The site on this bacterial Crp/Fnr family transcriptional regulator poses a mixed chemical problem. Its largely helical surface sets hydrophobic side chains among serine, histidine and backbone polar groups, and a binder has to cover the greasy parts without leaving the polar ones short of partners.

Target sequence: MPDGKRLRSLFHSLSESRQQALLDFAEFLAGKESADRAVAPPAEPLPIPRPAQENVVKAIQRLMQTYPMLDRNRIFHEASGQMTRHLVHGVAAAEAIDELERIFARQYQQHLESLTKDIEAS

Starting 70-residue minibinder: MLSEEERRRRERIRRAIRRLWEQNPEVLREKLGFDKEEFERKFYEAAVKYPGEGMEERLEEFAEFVALLV

This is the structural model for those sequences.
């Protein structure tokens, strides 16, 4: 039964040198997780068709899959704005989805432009 | 003047909003910037302002969106 409480208990039962060895191995494994995560996303949008019917959250998921190269924190910030407009201000789902598609496309164009500007600014 | 049906609808919505907050309070507070009392007030006021079917579905949709942020 793996859990963090068992891990902490085992750690405290070890000598100091073995505690360090356990930490070194954990850091090694964490490094491998980061390296696996460093695989580059595709450079171009994926051709995922828009379904005939979808709600706003499904559209966000589809657009995130369509544009995996975009920054997730910025994307979630923009998406939360449209979801709030839909839920709190009564904007129709189709209208919010249309705006999300424009936002993602604009973010992609800005992403391409930032790649050229970063090269020149170095 | 509230009908009994509308009173029951509003009660269901209040419970749904409270449940939504309780599922992921740290996400709503830290990532979306909501205060609990303001969240419950704003969403309840929206539900009253836009009566009719669909607000409960919108709340479920918002809950799914919050889950993406976890």
């Amino acid at each position: 039964m793996p859990d963090g409480k068992r891990l902490r208990s085992l750690f405290h039962s070890l000598s100091e040198s073995r505690q360090q060895a356990l930490l070194d191995f954990a850091e090694f494994l964490a490094g491998k997780e980061s390296a696996d995560r460093a695989v580059a996303p595709p450079a171009e949008p994926l051709p995922i068709p828009r379904p005939a019917q979808e709600n706003v959250v499904k559209a966000i998921q589809r657009l995130m899959q369509t544009y995996p190269m975009l920054d997730r924190n910025r994307i979630f910030h923009e998406a939360s704005g449209q979801m709030t407009r839909h839920l709190v201000h009564g904007v129709a789902a189709a209208e919010a989805i249309d705006e999300l598609e424009r936002i993602f496309a604009r973010q992609y164009q800005q992403h391409l432009e930032s790649l050229t500007k970063d090269i020149e600014a170095s | 003047m509230l009908s009994e049906e509308e009173r029951r609808r509003r009660e269901r919505i209040r419970r749904a909003i409270r449940r939504l907050w309780e599922q992921n309070p740290e996400v709503l507070r830290e990532k979306l910037g909501f205060d609990k009392e303001e969240f419950e007030r704003k969403f309840y006021e929206a539900a009253v302002k836009y009566p009719g079917e669909g607000m409960e579905e919108r709340l479920e949709e918002f809950a799914e969106f919050v889950a993406l942020l976890v």

Every structure and effect described here is a prediction, with no binding measurements behind it. Each candidate is made from the best design so far, called the baseline. Residues belong to the binder unless identified as the target's.

## Candidate 1: E61T

E61, in helix 4, hydrogen-bonds to target H86 and the backbone of target V56 and V57, while touching target N55, V56, V57 and M83. Threonine ranks worse, and the model cannot place the binder reliably. A short, neutral side chain probably cannot reach the same partners.

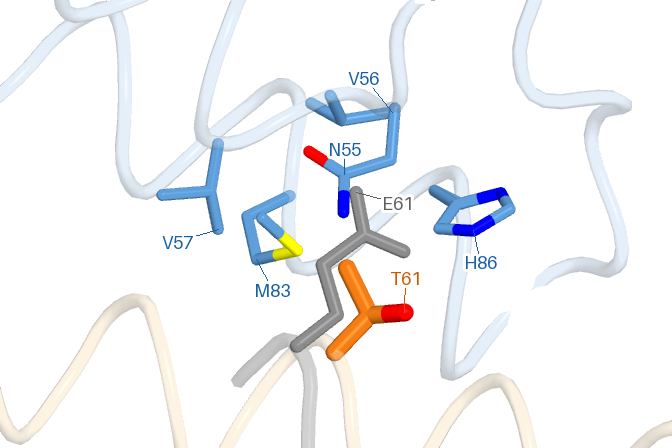
E61T beside target N55, V56, V57, M83 and H86, with the old side chain gray, the new one orange and target residues blue. Only one of the repeated predictions is pictured each time, with dashes for its possible hydrogen bonds; the description keeps to bonds found in a majority of the models.

## Candidate 2: F65Y

F65, also in helix 4, lies against target I60, A79, S80 and M83. Tyrosine outperforms it in silico and enters the baseline. The ring keeps those contacts and adds target V57 and F76, while hydrogen bonds form to the target's S80 side chain and the backbone of its F76 and S80. The hydroxyl seems to satisfy polar groups within an otherwise greasy patch.

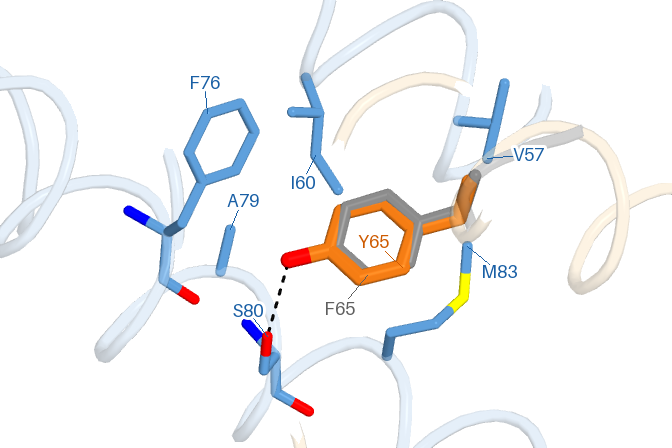
F65Y among target V57, I60, F76, A79, S80 and M83.

## Candidate 3: F43M

In helix 3, F43 rests on target L87 and V88. Methionine is predicted to be neutral, so phenylalanine stays. M43 touches only target L87, suggesting that a flexible hydrophobe can do much of the ring's job.

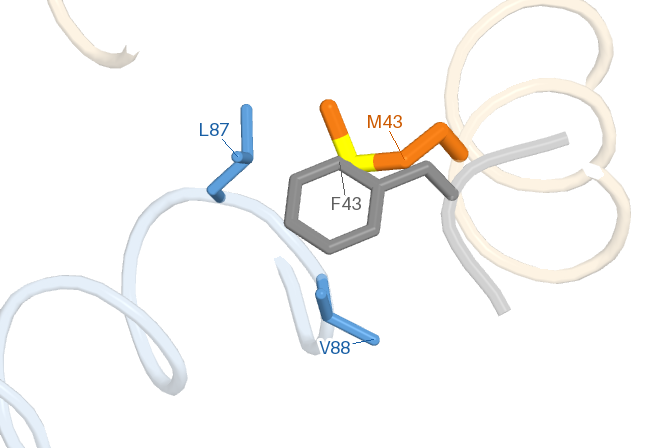
F43M next to target L87 and V88.

## Candidate 4: E61Y+F62Y

E61 bonds to the target's backbone and H86, and its neighbor F62 contacts target M83 and L87. Computed binding drops sharply with two tyrosines, and no dependable complex emerges. Losing the carboxylate is a plausible cause, though crowding at either position could contribute.

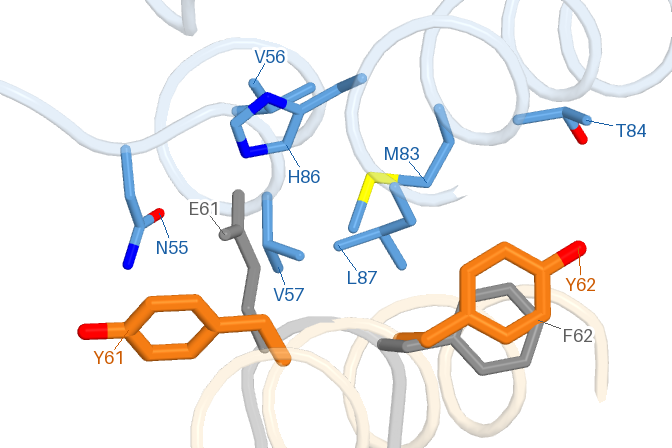
E61Y+F62Y with target N55, V56, V57, M83, H86 and L87.

## Candidate 5: Y65V+L69P

Y65 supplies packing and hydrogen bonds around target S80, while L69, near the end of helix 4, touches target F76. This pair ranks far worse, leaving the binding geometry uncertain. Valine removes both ring and hydroxyl, and proline may disrupt the helix, but their effects cannot be separated.

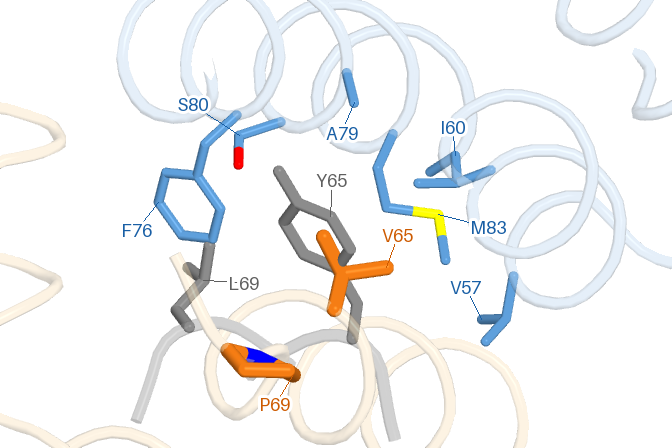
Y65V+L69P near target I60, F76, S80 and M83.

## Candidate 6: Y65L

Here Y65 alone changes, in its patch between target I60, F76, S80 and M83. The leucine variant is much less likely to bind, by the model, and finds no convincing placement. Hydrophobicity alone apparently cannot replace tyrosine's shape and hydrogen bonds.

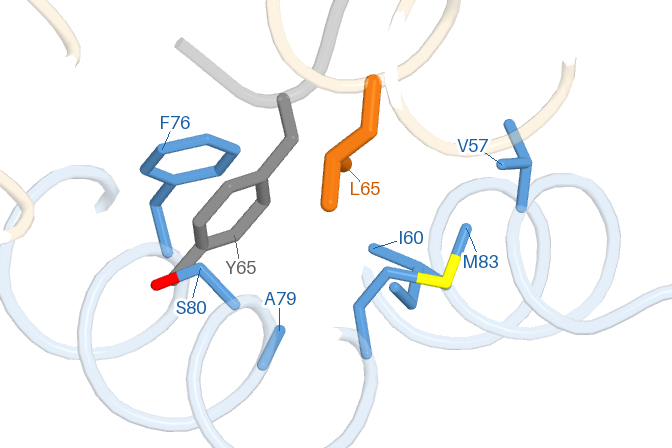
Y65L among target V57, I60, F76, A79, S80 and M83.

## Candidate 7: E61Q+Y65I

These substitutions replace E61, bonded to the backbone of target V56 and V57, and Y65, bonded to target F76 and S80. The candidate underperforms badly in silico, with no trustworthy interface. That fits the Y65L result, so it says little about glutamine itself.

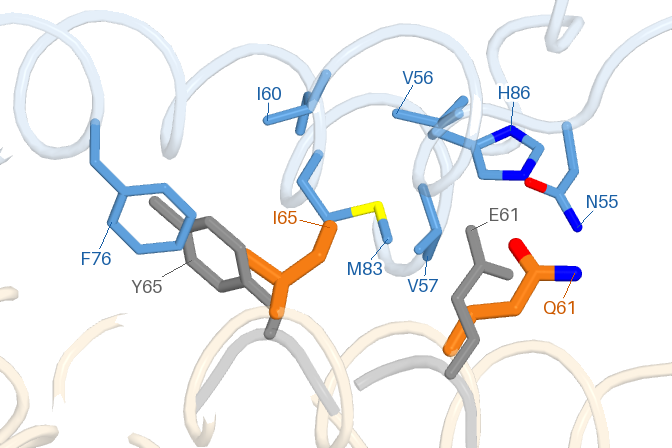
E61Q+Y65I with target V56, V57, I60, F76, M83 and H86.

## Candidate 8: E22R+F62L

E22, in helix 1, has no consistent target contact, whereas F62 meets target M83 and L87. Computed binding goes up, and both substitutions are kept. R22 also lacks a steady partner, and L62 touches only target L87. The contacts do not explain the gain or show which substitution supplies it.

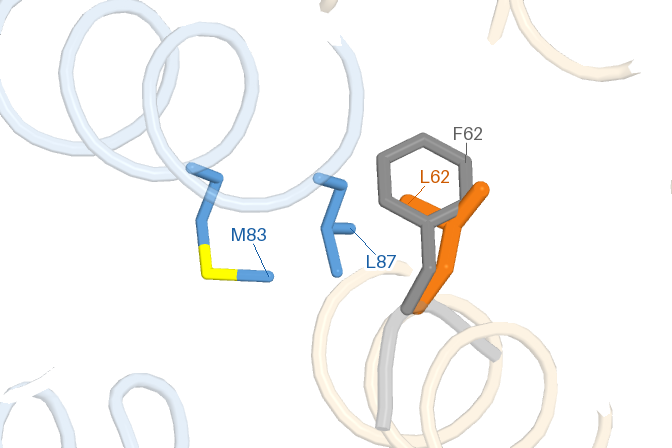
F62L beside target M83 and L87.

## Candidate 9: E61N+L62N

E61 still holds the target's backbone and H86, and L62 sits against target L87. Two asparagines are predicted to be strongly deleterious, and the binder's position becomes unclear. The likely costs are lost reach and charge at 61 and a polar group facing leucine at 62.

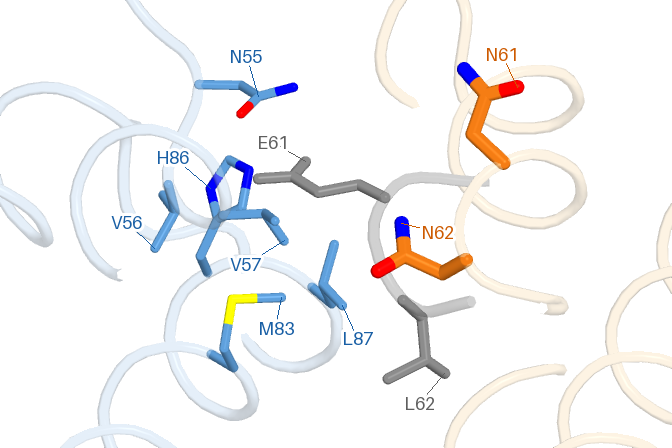
E61N+L62N, overlaid on the earlier pose, near target V56, V57, H86 and L87.

## Candidate 10: F43Y+L68F

F43 covers target L87 and V88, while L68, in helix 4, meets target Q61 and F76. Enlarging both ranks far worse and gives no reliable complex. Crowding or an unsatisfied hydroxyl could be responsible.

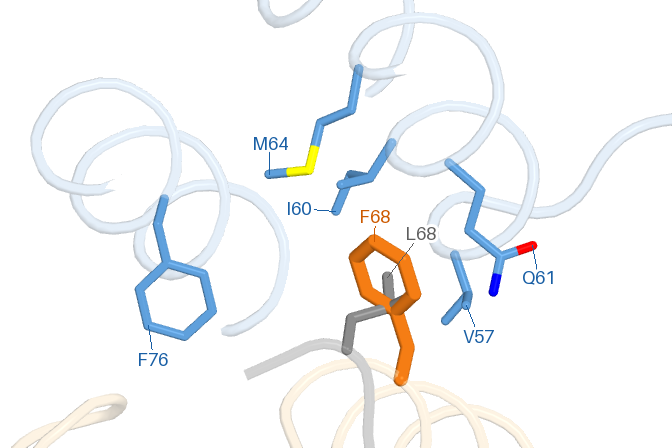
L68F with target V57, I60, Q61, M64 and F76.

## Candidate 11: L32M

L32, in helix 2, leans on target S80. Methionine is predicted to be beneficial and is carried forward. It keeps that contact, and the backbone of neighboring K31 gains a hydrogen bond to target S80. The unbranched side chain may let helix 2 settle more favorably.

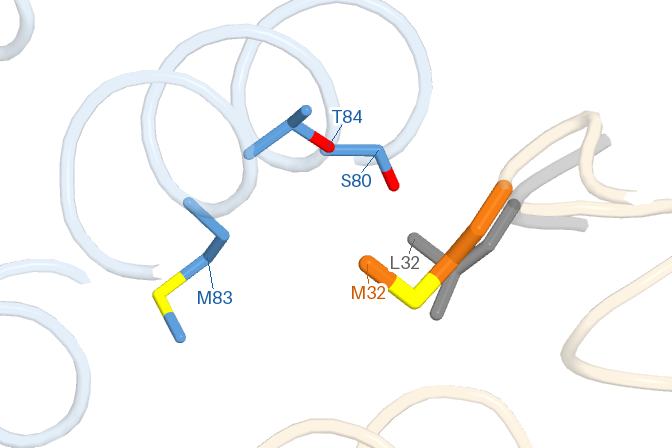
L32M near target S80, M83 and T84.

## Candidate 12: D35E+A46G

D35 lies in a loop without a lasting target contact, and A46, in helix 3, touches target V88. The pair ranks far better and becomes the baseline. E35 gains no regular partner, and G46 only grazes target L87 and V88. Elsewhere, Y50 picks up target V88, Y65 regains target V57, and E64 hydrogen-bonds to target Q61. Removing a methyl group may allow closer seating, though neither substitution is tested alone.

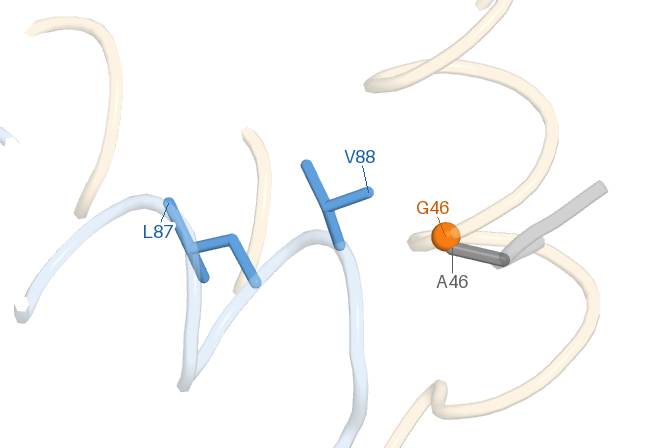
A46G opposite target L87 and V88.

## Candidate 13: Y50H

The loop residue Y50 spans target V88, H89 and G90. With histidine, computed binding goes down. H50 reaches only target G90, and E64 loses its bond to target Q61, although L68 gains target F76. The smaller, more polar ring probably covers this helix end less well.

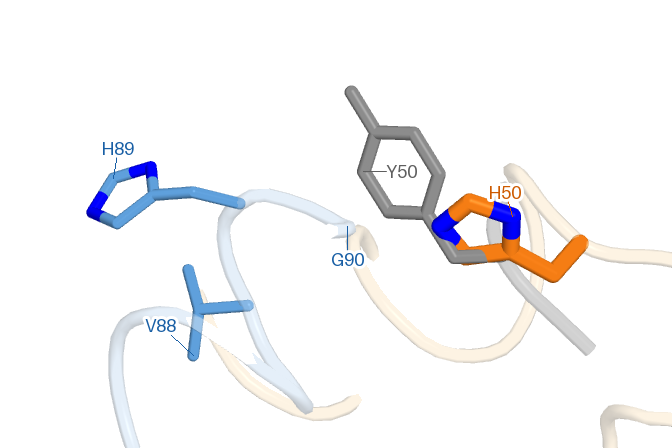
Y50H alongside target V88, H89 and G90.

## Candidate 14: R58M

R58, in helix 4, hydrogen-bonds to target H86 and lies along target L87. Methionine underperforms by a wide margin in silico. It keeps the leucine contact but loses the hydrogen bond. K42 and Y50 both leave target V88, and Y50 trades target H89 for a bond to the backbone of target H86. Arginine's polar tip may help align this whole edge.

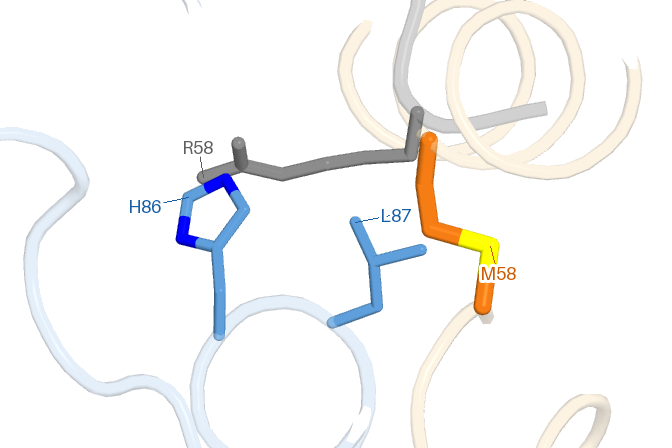
R58M next to target H86 and L87.

## Candidate 15: L68F

L68, which now contacts only target Q61, is replaced on its own. Phenylalanine ranks worse, despite touching target I60, Q61, M64 and F76. The contacts leave this loss unexplained, though the larger ring may fit awkwardly.

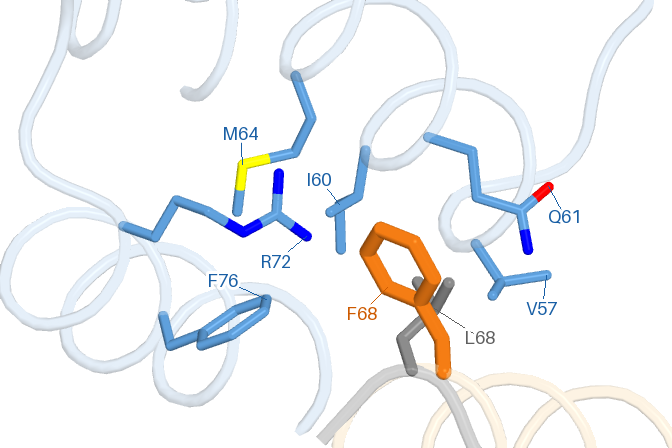
L68F among target V57, I60, Q61, M64, R72 and F76.

## Candidate 16: K42E+F43L

In helix 3, K42 touches target V88, and F43 covers target L87 and V88. By the model, the variant is far less likely to bind. E42 keeps its contact, but L43 merely brushes target V88. The K31 and E64 hydrogen bonds disappear, as does Y50's contact with target V88, while L68 gains target F76. Since methionine at 43 retains target L87 and is tolerated, losing that contact may matter, but so may the charge reversal.

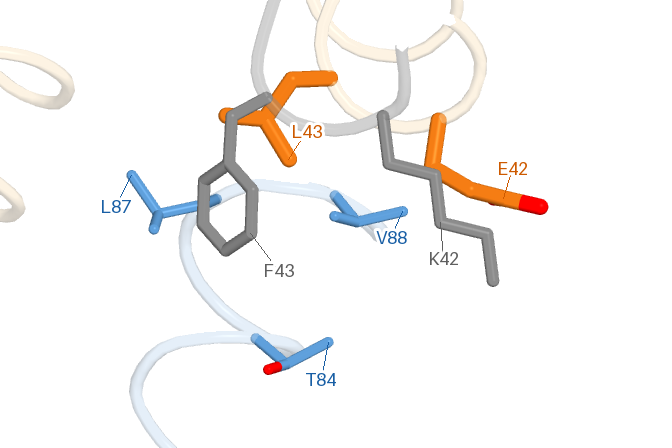
K42E+F43L near target T84, L87 and V88.

## The resulting design

The best design is candidate 12, which carries E22R+L32M+D35E+A46G+F62L+F65Y and ranks far better than the start in predicted binding.

Final sequence: MLSEEERRRRERIRRAIRRLWRQNPEVLREKMGFEKEEFERKFYEGAVKYPGEGMEERLEELAEYVALLV

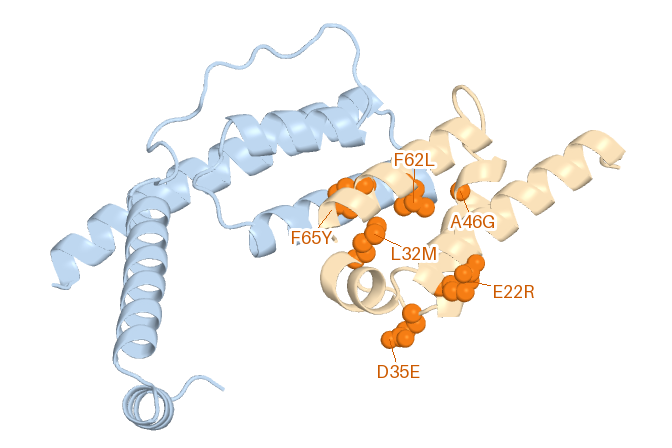
The final complex, with the target pale blue, the binder pale orange and side chains that differ from the start as orange spheres.

The predictions favor a helix 4 that combines packing with well-placed polar groups: tyrosine at 65 for the patch around target S80, glutamate at 61 for the backbone of target V56 and V57, and arginine at 58 for target H86. E64 adds a salt bridge to target K58 and a hydrogen bond to target Q61.

Around target L87 through G90, they favor hydrophobic cover from F43 and L62, with tyrosine at 50. Methionine suits position 32, while glycine at 46 is supported only together with D35E. They disfavor shortening E61, aliphatic residues at 65, methionine at 58, histidine at 50 and phenylalanine at 68, even though that last ring touches more of the target.